Biochemist: What surface does this minibinder cover on its target, the antirestriction protein ArdA from Bacteroidota?

The target sequence is: MGIYLENSQLITYLRLGKRIEQWLGTTKEQEETIIKWLSIELQKDGSYGVTYLEVFDEGNEDFLDIYEFSAPDPDLEFGESDSFATCEEALEFSRQKYGCRDDKFVTAGQIQEEYRLYLLSRNE

The 86-residue starting binder is: NEEEEDEENERAFVETKVIVRMLFYRIRQLYKLVEEAEARGDAEGAARFAAQLAESKVELEYYRDRMLELAAKRKKAEERLAARAQ

Predicted complex (target, then binder):
Amino acid sequence: MGIYLENSQLITYLRLGKRIEQWLGTTKEQEETIIKWLSIELQKDGSYGVTYLEVFDEGNEDFLDIYEFSAPDPDLEFGESDSFATCEEALEFSRQKYGCRDDKFVTAGQIQEEYRLYLLSRNE
Amino acid sequence: NEEEEDEENERAFVETKVIVRMLFYRIRQLYKLVEEAEARGDAEGAARFAAQLAESKVELEYYRDRMLELAAKRKKAEERLAARAQ
């Protein structure tokens, strides 16, 4: 797919304050599917924040805005966050803790395209 | 008029989405309550929570379907606005 950032773009985007995002897959819990995804962004204090999110798969072809989906844990509605002094540290942490791949990041908002692709496979 | 209907639909979507979110949380909590009651040997309590869980799943299906119906109307409103901008 043509939506993924090149590895060389990750540092540049992060240092410019542009959020990058990654689809991490799904799990089943009871009768519901949980979507896992993550974002990395330069924060106002100059640190780089990694935010891990879990949301219910509650959309369809007419409701793709994953940012609006409900979190399974209300105490983690805004995700689980960690902060780092450099973007390199944030990326390494994301790889180690969440299994991120450097070639699977998208720009902010493009996570909706990952959801659209997931919907196509779900309907198979 | 059409703009008033679109605004009413948006409010209904937002309200229905809140209900769906509350039902997801209630269902997760009810699963925990059933497990906890079973673990302590409270069969009557576990049965009561399981009944509430079943009711909440029916409610979730209804409100999720309603939410998605409203989302389809929302998408049509967006398409109308996009067509006017051309």

Structural biologist: Its two helices lie across an acidic patch of loops and short stretches of strand, spanning target residues Glu29 to Glu32 and Phe56 to Glu77. Among the carboxylates, ArdA's Phe56 and Phe63 offer nonpolar surface. All structures and changes in binding here are computed, not measured.

Biochemist: What does K17I+V20R+R28S do in the binder's first helix?

Structural biologist: It ranks far worse than the starting design, our reference until something beats it. Lys17 normally pairs with target Glu58 and hydrogen-bonds to Ser70 and the Glu68 backbone, while binder Arg28 pairs with target Glu29. Val20 only grazes the target. The variant cannot be placed reliably, so blaming the lost charge pairs is an inference.

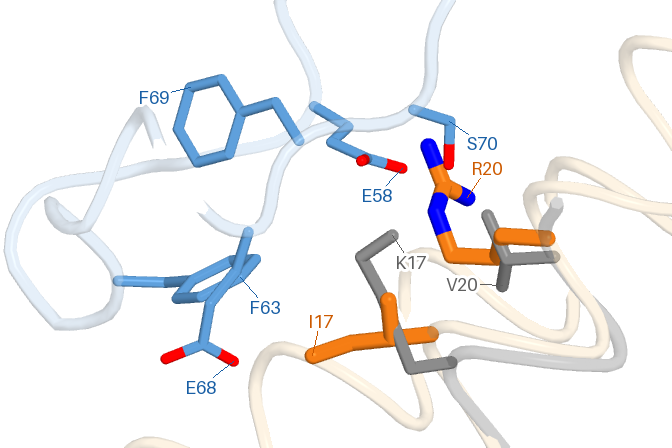
K17I+V20R overlaid on the reference pose, with old side chains gray, new ones orange, and target residues including Glu58, Phe63 and Ser70 blue. Throughout, dashed lines are the polar contacts of just the one model drawn; only those that persist from model to model count as bonds in the text.

Biochemist: And R21A+R64E+A72E?

Structural biologist: Predicted binding is much weaker, with no dependable binding mode. Binder Arg21 and Arg64 form salt bridges to target Glu77 and Glu32 in the reference, and Ala72 rests against target Asp62. Removing positive charges while adding carboxylates probably creates repulsion.

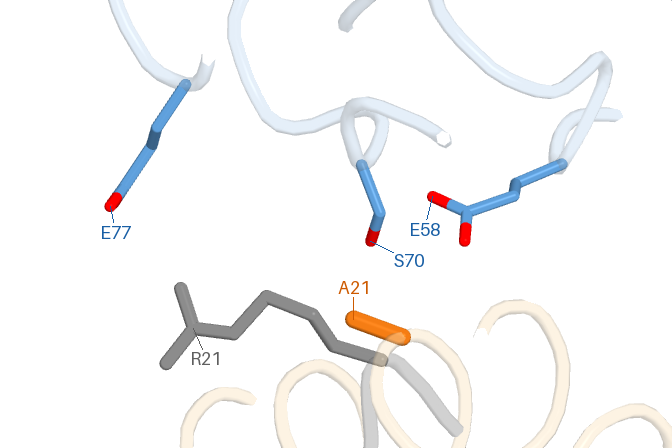
R21A beside target Glu58, Ser70 and Glu77.

Biochemist: How about K57E+A72D+K75R, on the second helix?

Structural biologist: This also ranks far worse, and its placement is uncertain. K57E reverses the charge facing target Glu31, and A72D puts an acid beside target Asp62. K75R keeps the positive charge that pairs with Asp62, so the new acids are the likelier culprits.

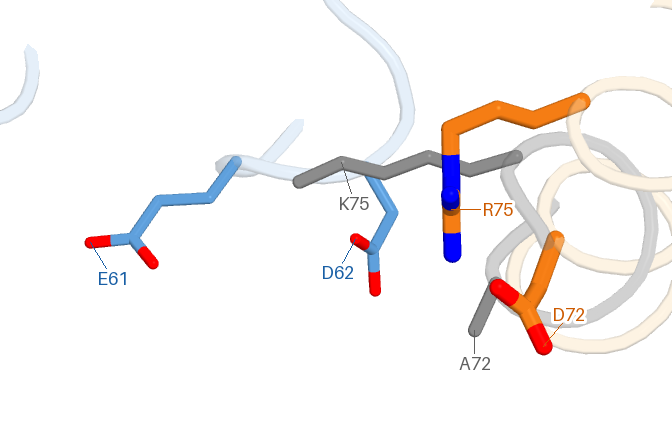
A72D+K75R near target Glu61 and Asp62.

Biochemist: What does F24Y do alone?

Structural biologist: It ranks about the same, so the reference stays. The ring, on the first helix, still lies against target Phe56 and Glu58, trading Glu32 for Ser70. The added hydroxyl seems tolerated without earning anything.

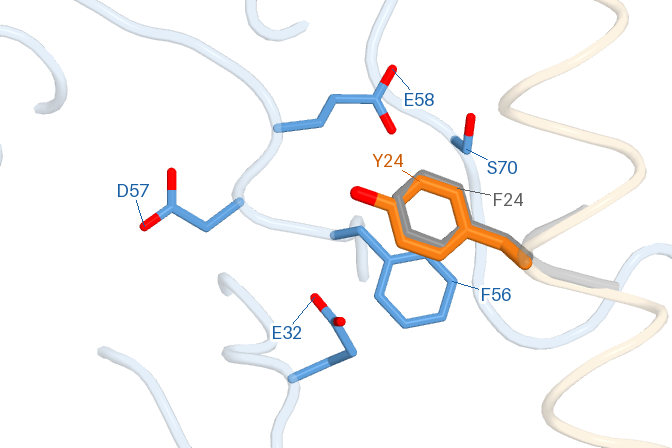
F24Y among target Glu32, Phe56, Glu58 and Ser70.

Biochemist: And K17Y alone?

Structural biologist: It is predicted to destabilize the complex severely, leaving no trustworthy arrangement. This trial isolates binder position 17. Lysine's slender chain runs along target Phe63 and delivers a charged tip to Glu58, Ser70 and the Glu68 backbone. A bulky, neutral ring presumably cannot do that job.

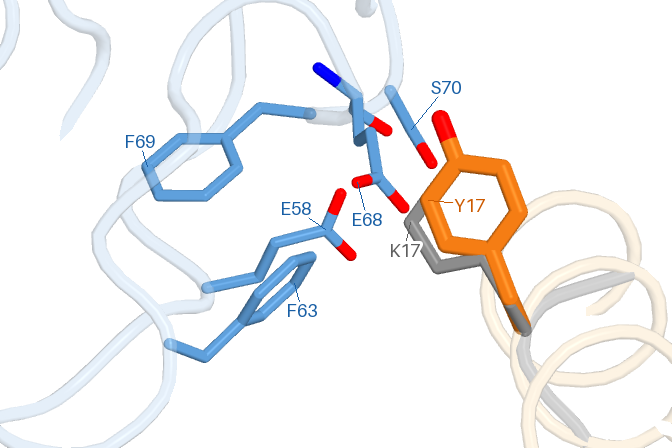
K17Y overlaid on the reference pose, with target Glu58, Phe63, Glu68 and Ser70.

Biochemist: What comes of A51E+L68H+E78R?

Structural biologist: It ranks better and becomes the reference. On the second helix, Leu68 lies against target Gly59, Asn60 and Phe63, whereas histidine hydrogen-bonds to Asn60 and the Glu58 backbone, which plausibly suits this polar loop. Elsewhere, binder Arg21 loses its bridge to target Glu77. Positions 51 and 78 make no persistent contact before or after, but the trial does not isolate the histidine's share.

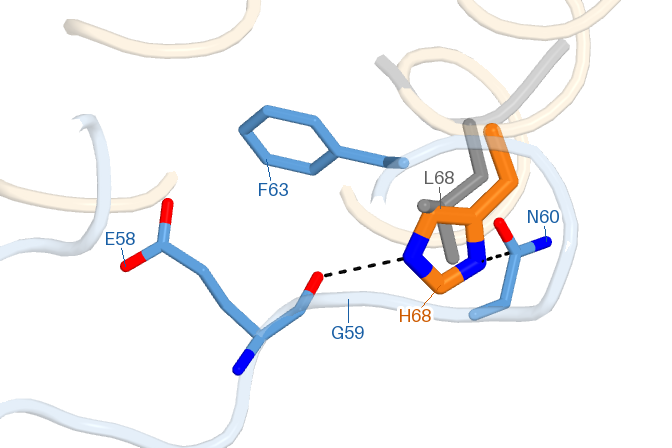
L68H against target Glu58, Gly59, Asn60 and Phe63.

Biochemist: From there, what about F24L+M67L+H68N?

Structural biologist: That is predicted to bind much more weakly. Leu24 keeps the phenylalanine's partners, but Leu67 gives up methionine's contact with target Glu58 and Phe63. Binder Asn68 still bonds to target Asn60, but no longer to the Glu58 backbone. The losses point to the second helix.

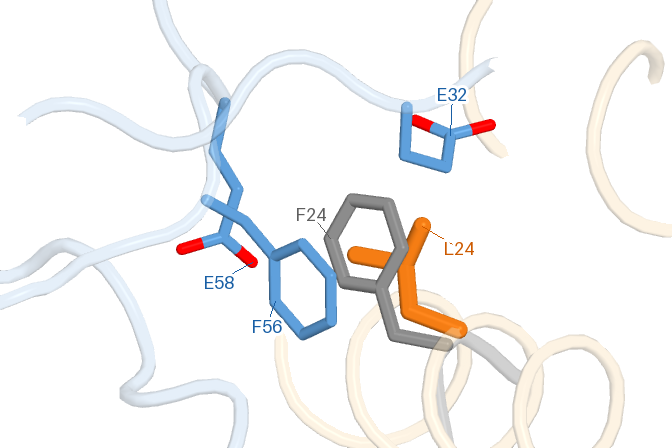
F24L with target Glu32, Phe56 and Glu58.

Biochemist: And R21H+F24Y+H68I?

Structural biologist: It ranks far worse, with no reliable model of the complex. Isoleucine cannot make binder His68's side-chain hydrogen bonds, and His21 may fall short of target Ser70, which arginine touches. F24Y alone is neutral in the starting design, so suspicion falls on its companions.

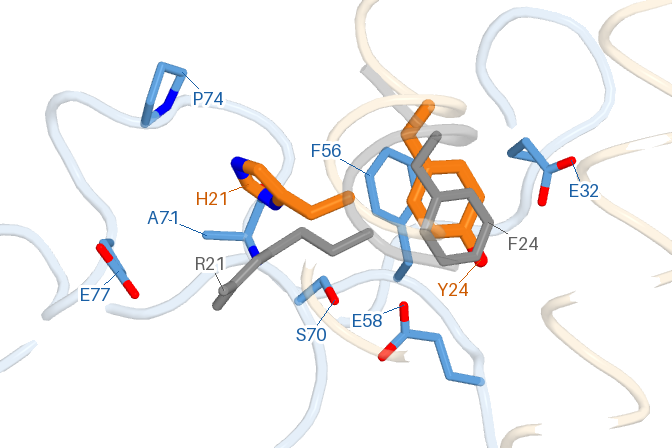
R21H+F24Y near target Phe56, Glu58, Ser70 and Glu77.

Biochemist: How does F13Y+F24H+H68L fare?

Structural biologist: Binding is predicted to be weaker. Binder Tyr13 keeps its contact with target Phe63 and adds a hydrogen bond to Glu68, while binder His24 bonds to target Glu58. However, restoring Leu68 removes histidine's bonds to the loop, and binder Lys17 loses its Glu58 salt bridge. The new interactions apparently fail to repay those lost.

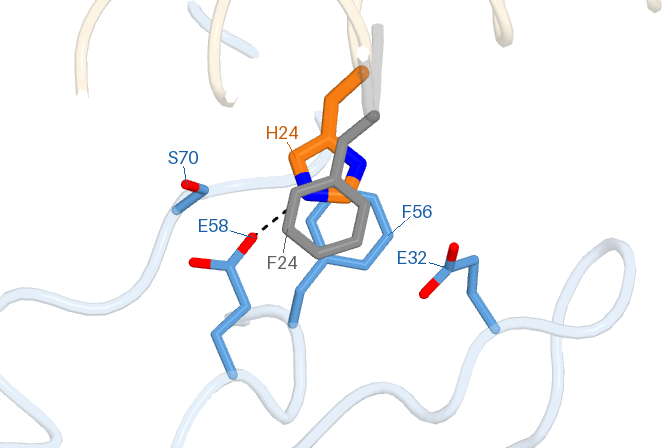
F24H among target Glu32, Phe56, Glu58 and Ser70.

Biochemist: What about F24L by itself?

Structural biologist: It is predicted to bind more tightly and is carried forward. Leucine touches the same target residues, Glu32, Phe56 and Glu58. Meanwhile binder Tyr25, Ala71 and Arg74 gain contacts with target Phe56, Phe63 and Asp65, respectively, so the smaller side chain may let the helices settle better. This also implicates the second-helix substitutions in F24L+M67L+H68N.

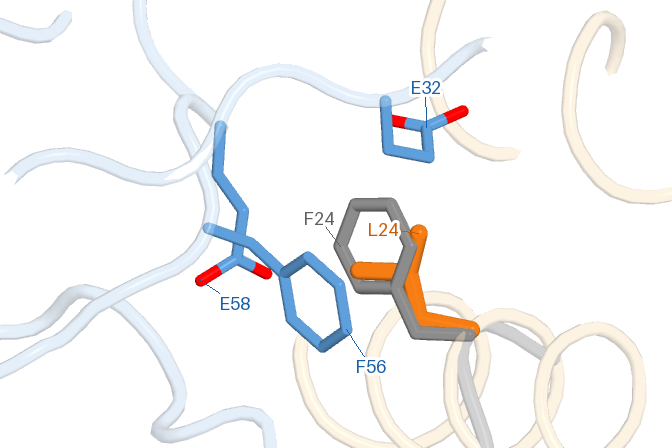
F24L facing target Glu32, Phe56 and Glu58.

Biochemist: What happens with K17R+Y31L+M67Q?

Structural biologist: It ranks worse than the new reference. Arg17 keeps the bridge to target Glu58 but lacks lysine's bond to Ser70. Leu31 still touches target Gln30. Gln67 bonds to the target's Glu58 backbone while binder His68 loses its bond there, which suggests competition, although no single substitution can be blamed.

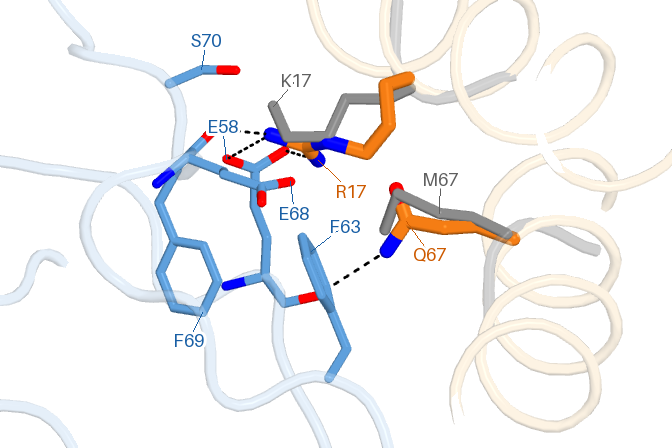
K17R+M67Q with target Glu58, Phe63, Glu68 and Ser70.

Biochemist: And N1G+V18G+R64K?

Structural biologist: Together they are predicted to stabilize the complex, giving the next reference. Positions 1 and 18 have no lasting target contact in either version. Lys64 gives up arginine's bridge to target Glu32 and merely brushes Asp57, while binder His68 gains contact with target Phe63. These contacts do not really explain the improvement.

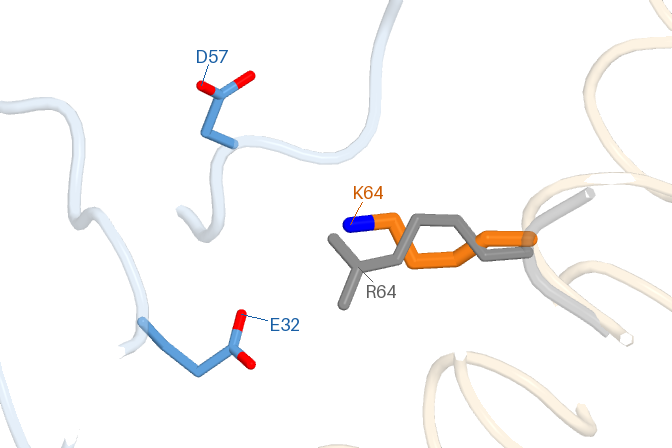
R64K near target Glu32 and Asp57.

Biochemist: How does R21I+M67Y+R74G compare?

Structural biologist: It ranks far worse, and no convincing complex emerges. In the reference, Arg21 again pairs with target Glu77, and Arg74 with target Asp65 and Glu68. Neither replacement carries a charge, and tyrosine may be too bulky where Met67 fits against target Glu58 and Phe63.

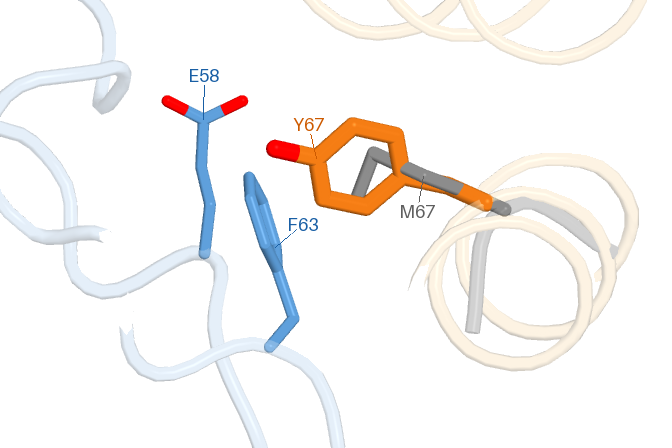
M67Y overlaid on the reference pose, beside target Glu58 and Phe63.

Biochemist: What about V20F+L24I+K57R?

Structural biologist: The prediction is weaker binding. Phe20 reaches target Phe56 and Glu58, where valine hardly engages, and Arg57 adds target Glu32 to its Glu31 pairing. But Ile24 retains only Phe56, and binder Tyr25 loses its contact with that ring. Isoleucine's branching near the backbone, or crowding by Phe20, may disturb the fit.

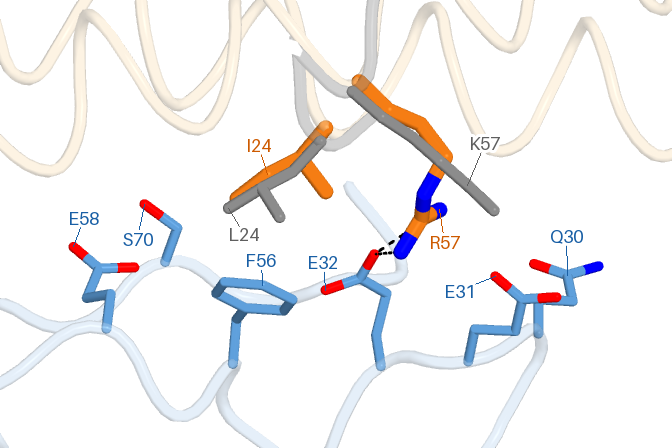
L24I+K57R with target Glu31, Glu32, Phe56 and Glu58.

Biochemist: And L24Y+K57L+M67R?

Structural biologist: That is predicted to destabilize the complex strongly. Tyr24 gains a hydrogen bond to target Glu29 but leaves Glu58, and Leu57 touches target Glu31 without the former salt bridge. Binder Arg67 now pairs with Glu58 while Lys17 no longer does, so the arginine may be displacing that well-placed lysine.

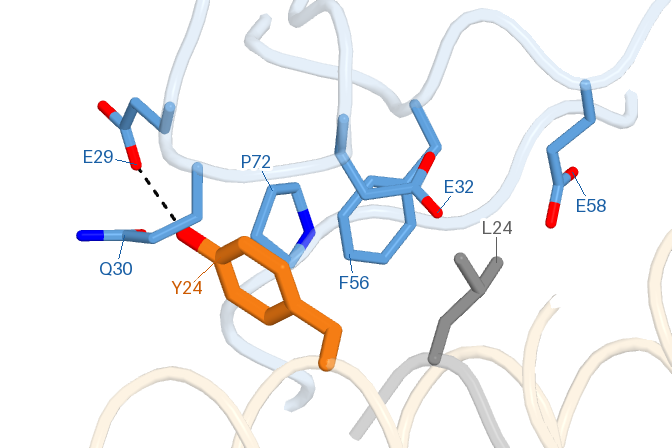
L24Y among target Glu29, Glu32, Phe56 and Glu58.

Biochemist: What does R28H+R74F+K75I give?

Structural biologist: A far worse ranking. His28 still lies against target Phe56 and Pro72, but exchanges the Glu29 salt bridge for a hydrogen bond to Glu32. Binder Phe74 loses hold of target Asp65 and Glu68, and Ile75 only skims target Asp62, lysine's former partner. Lost charge pairing is the likely common thread.

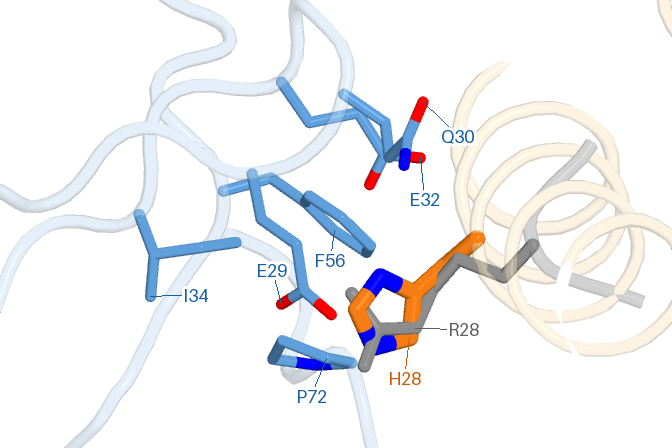
R28H beside target Glu29, Glu32, Phe56 and Pro72.

Biochemist: And K17V+R21N+M67Q?

Structural biologist: It is expected to bind much more weakly, and its position on the target is unresolved. Valine cannot reproduce Lys17's polar network, Asn21 has no charge for target Glu77, and Gln67 offers target Phe63 a more polar neighbor. Given K17Y, losing the lysine could be enough.

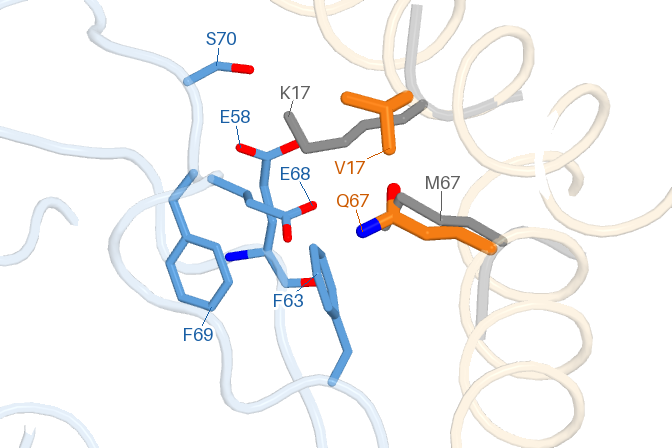
K17V+M67Q overlaid on the reference pose, with target Glu58, Phe63, Glu68 and Ser70.

Biochemist: Which design is best overall?

Structural biologist: The one carrying N1G+V18G+F24L+A51E+R64K+L68H+E78R. It ranks far better than the start, and its interface is predicted with confidence.

Its sequence is: GEEEEDEENERAFVETKGIVRMLLYRIRQLYKLVEEAEARGDAEGAARFAEQLAESKVELEYYKDRMHELAAKRKKARERLAARAQ

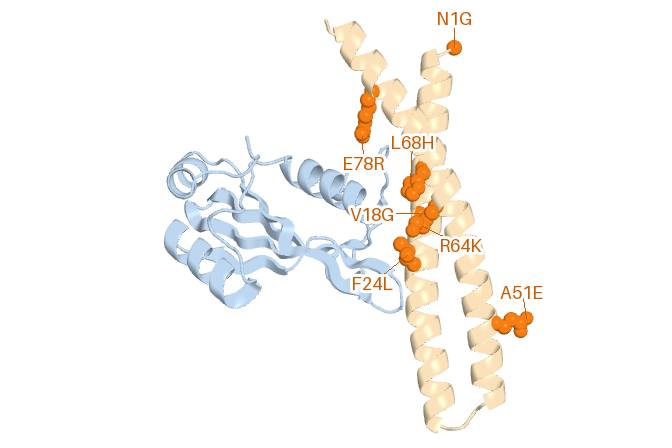
The final complex, with the target pale blue, the binder pale orange and side chains that differ from the start as orange spheres.

Biochemist: So what does this target want from a binder?

Structural biologist: The predictions favor positive side chains positioned to meet its carboxylates. The clearest case is binder Lys17, which links target Glu58, Ser70 and the Glu68 backbone. Every variant replacing it ranks worse, even one with arginine. Around it, binder Arg21, Arg28, Lys57 and Lys75 pair with target Glu77, Glu29, Glu31 and Asp62, respectively. Binder Arg74 and, in the final model, Arg78 engage target Asp65 and Glu68. Not every salt bridge is needed, since the best design does without Arg64's.

Near target Phe56, the predictions prefer leucine to phenylalanine at binder position 24, with Tyr25 alongside. Target Phe63 is covered by binder Phe13, Met67 and Ala71, while binder His68 supplies both packing and a hydrogen bond to the loop backbone, though the evidence for Met67 and His68 comes from combined substitutions. The things to avoid appear to be acids facing this acidic patch, neutral replacements for the paired lysines and arginines, and new contacts to target Glu58 that come at the expense of binder Lys17 or His68.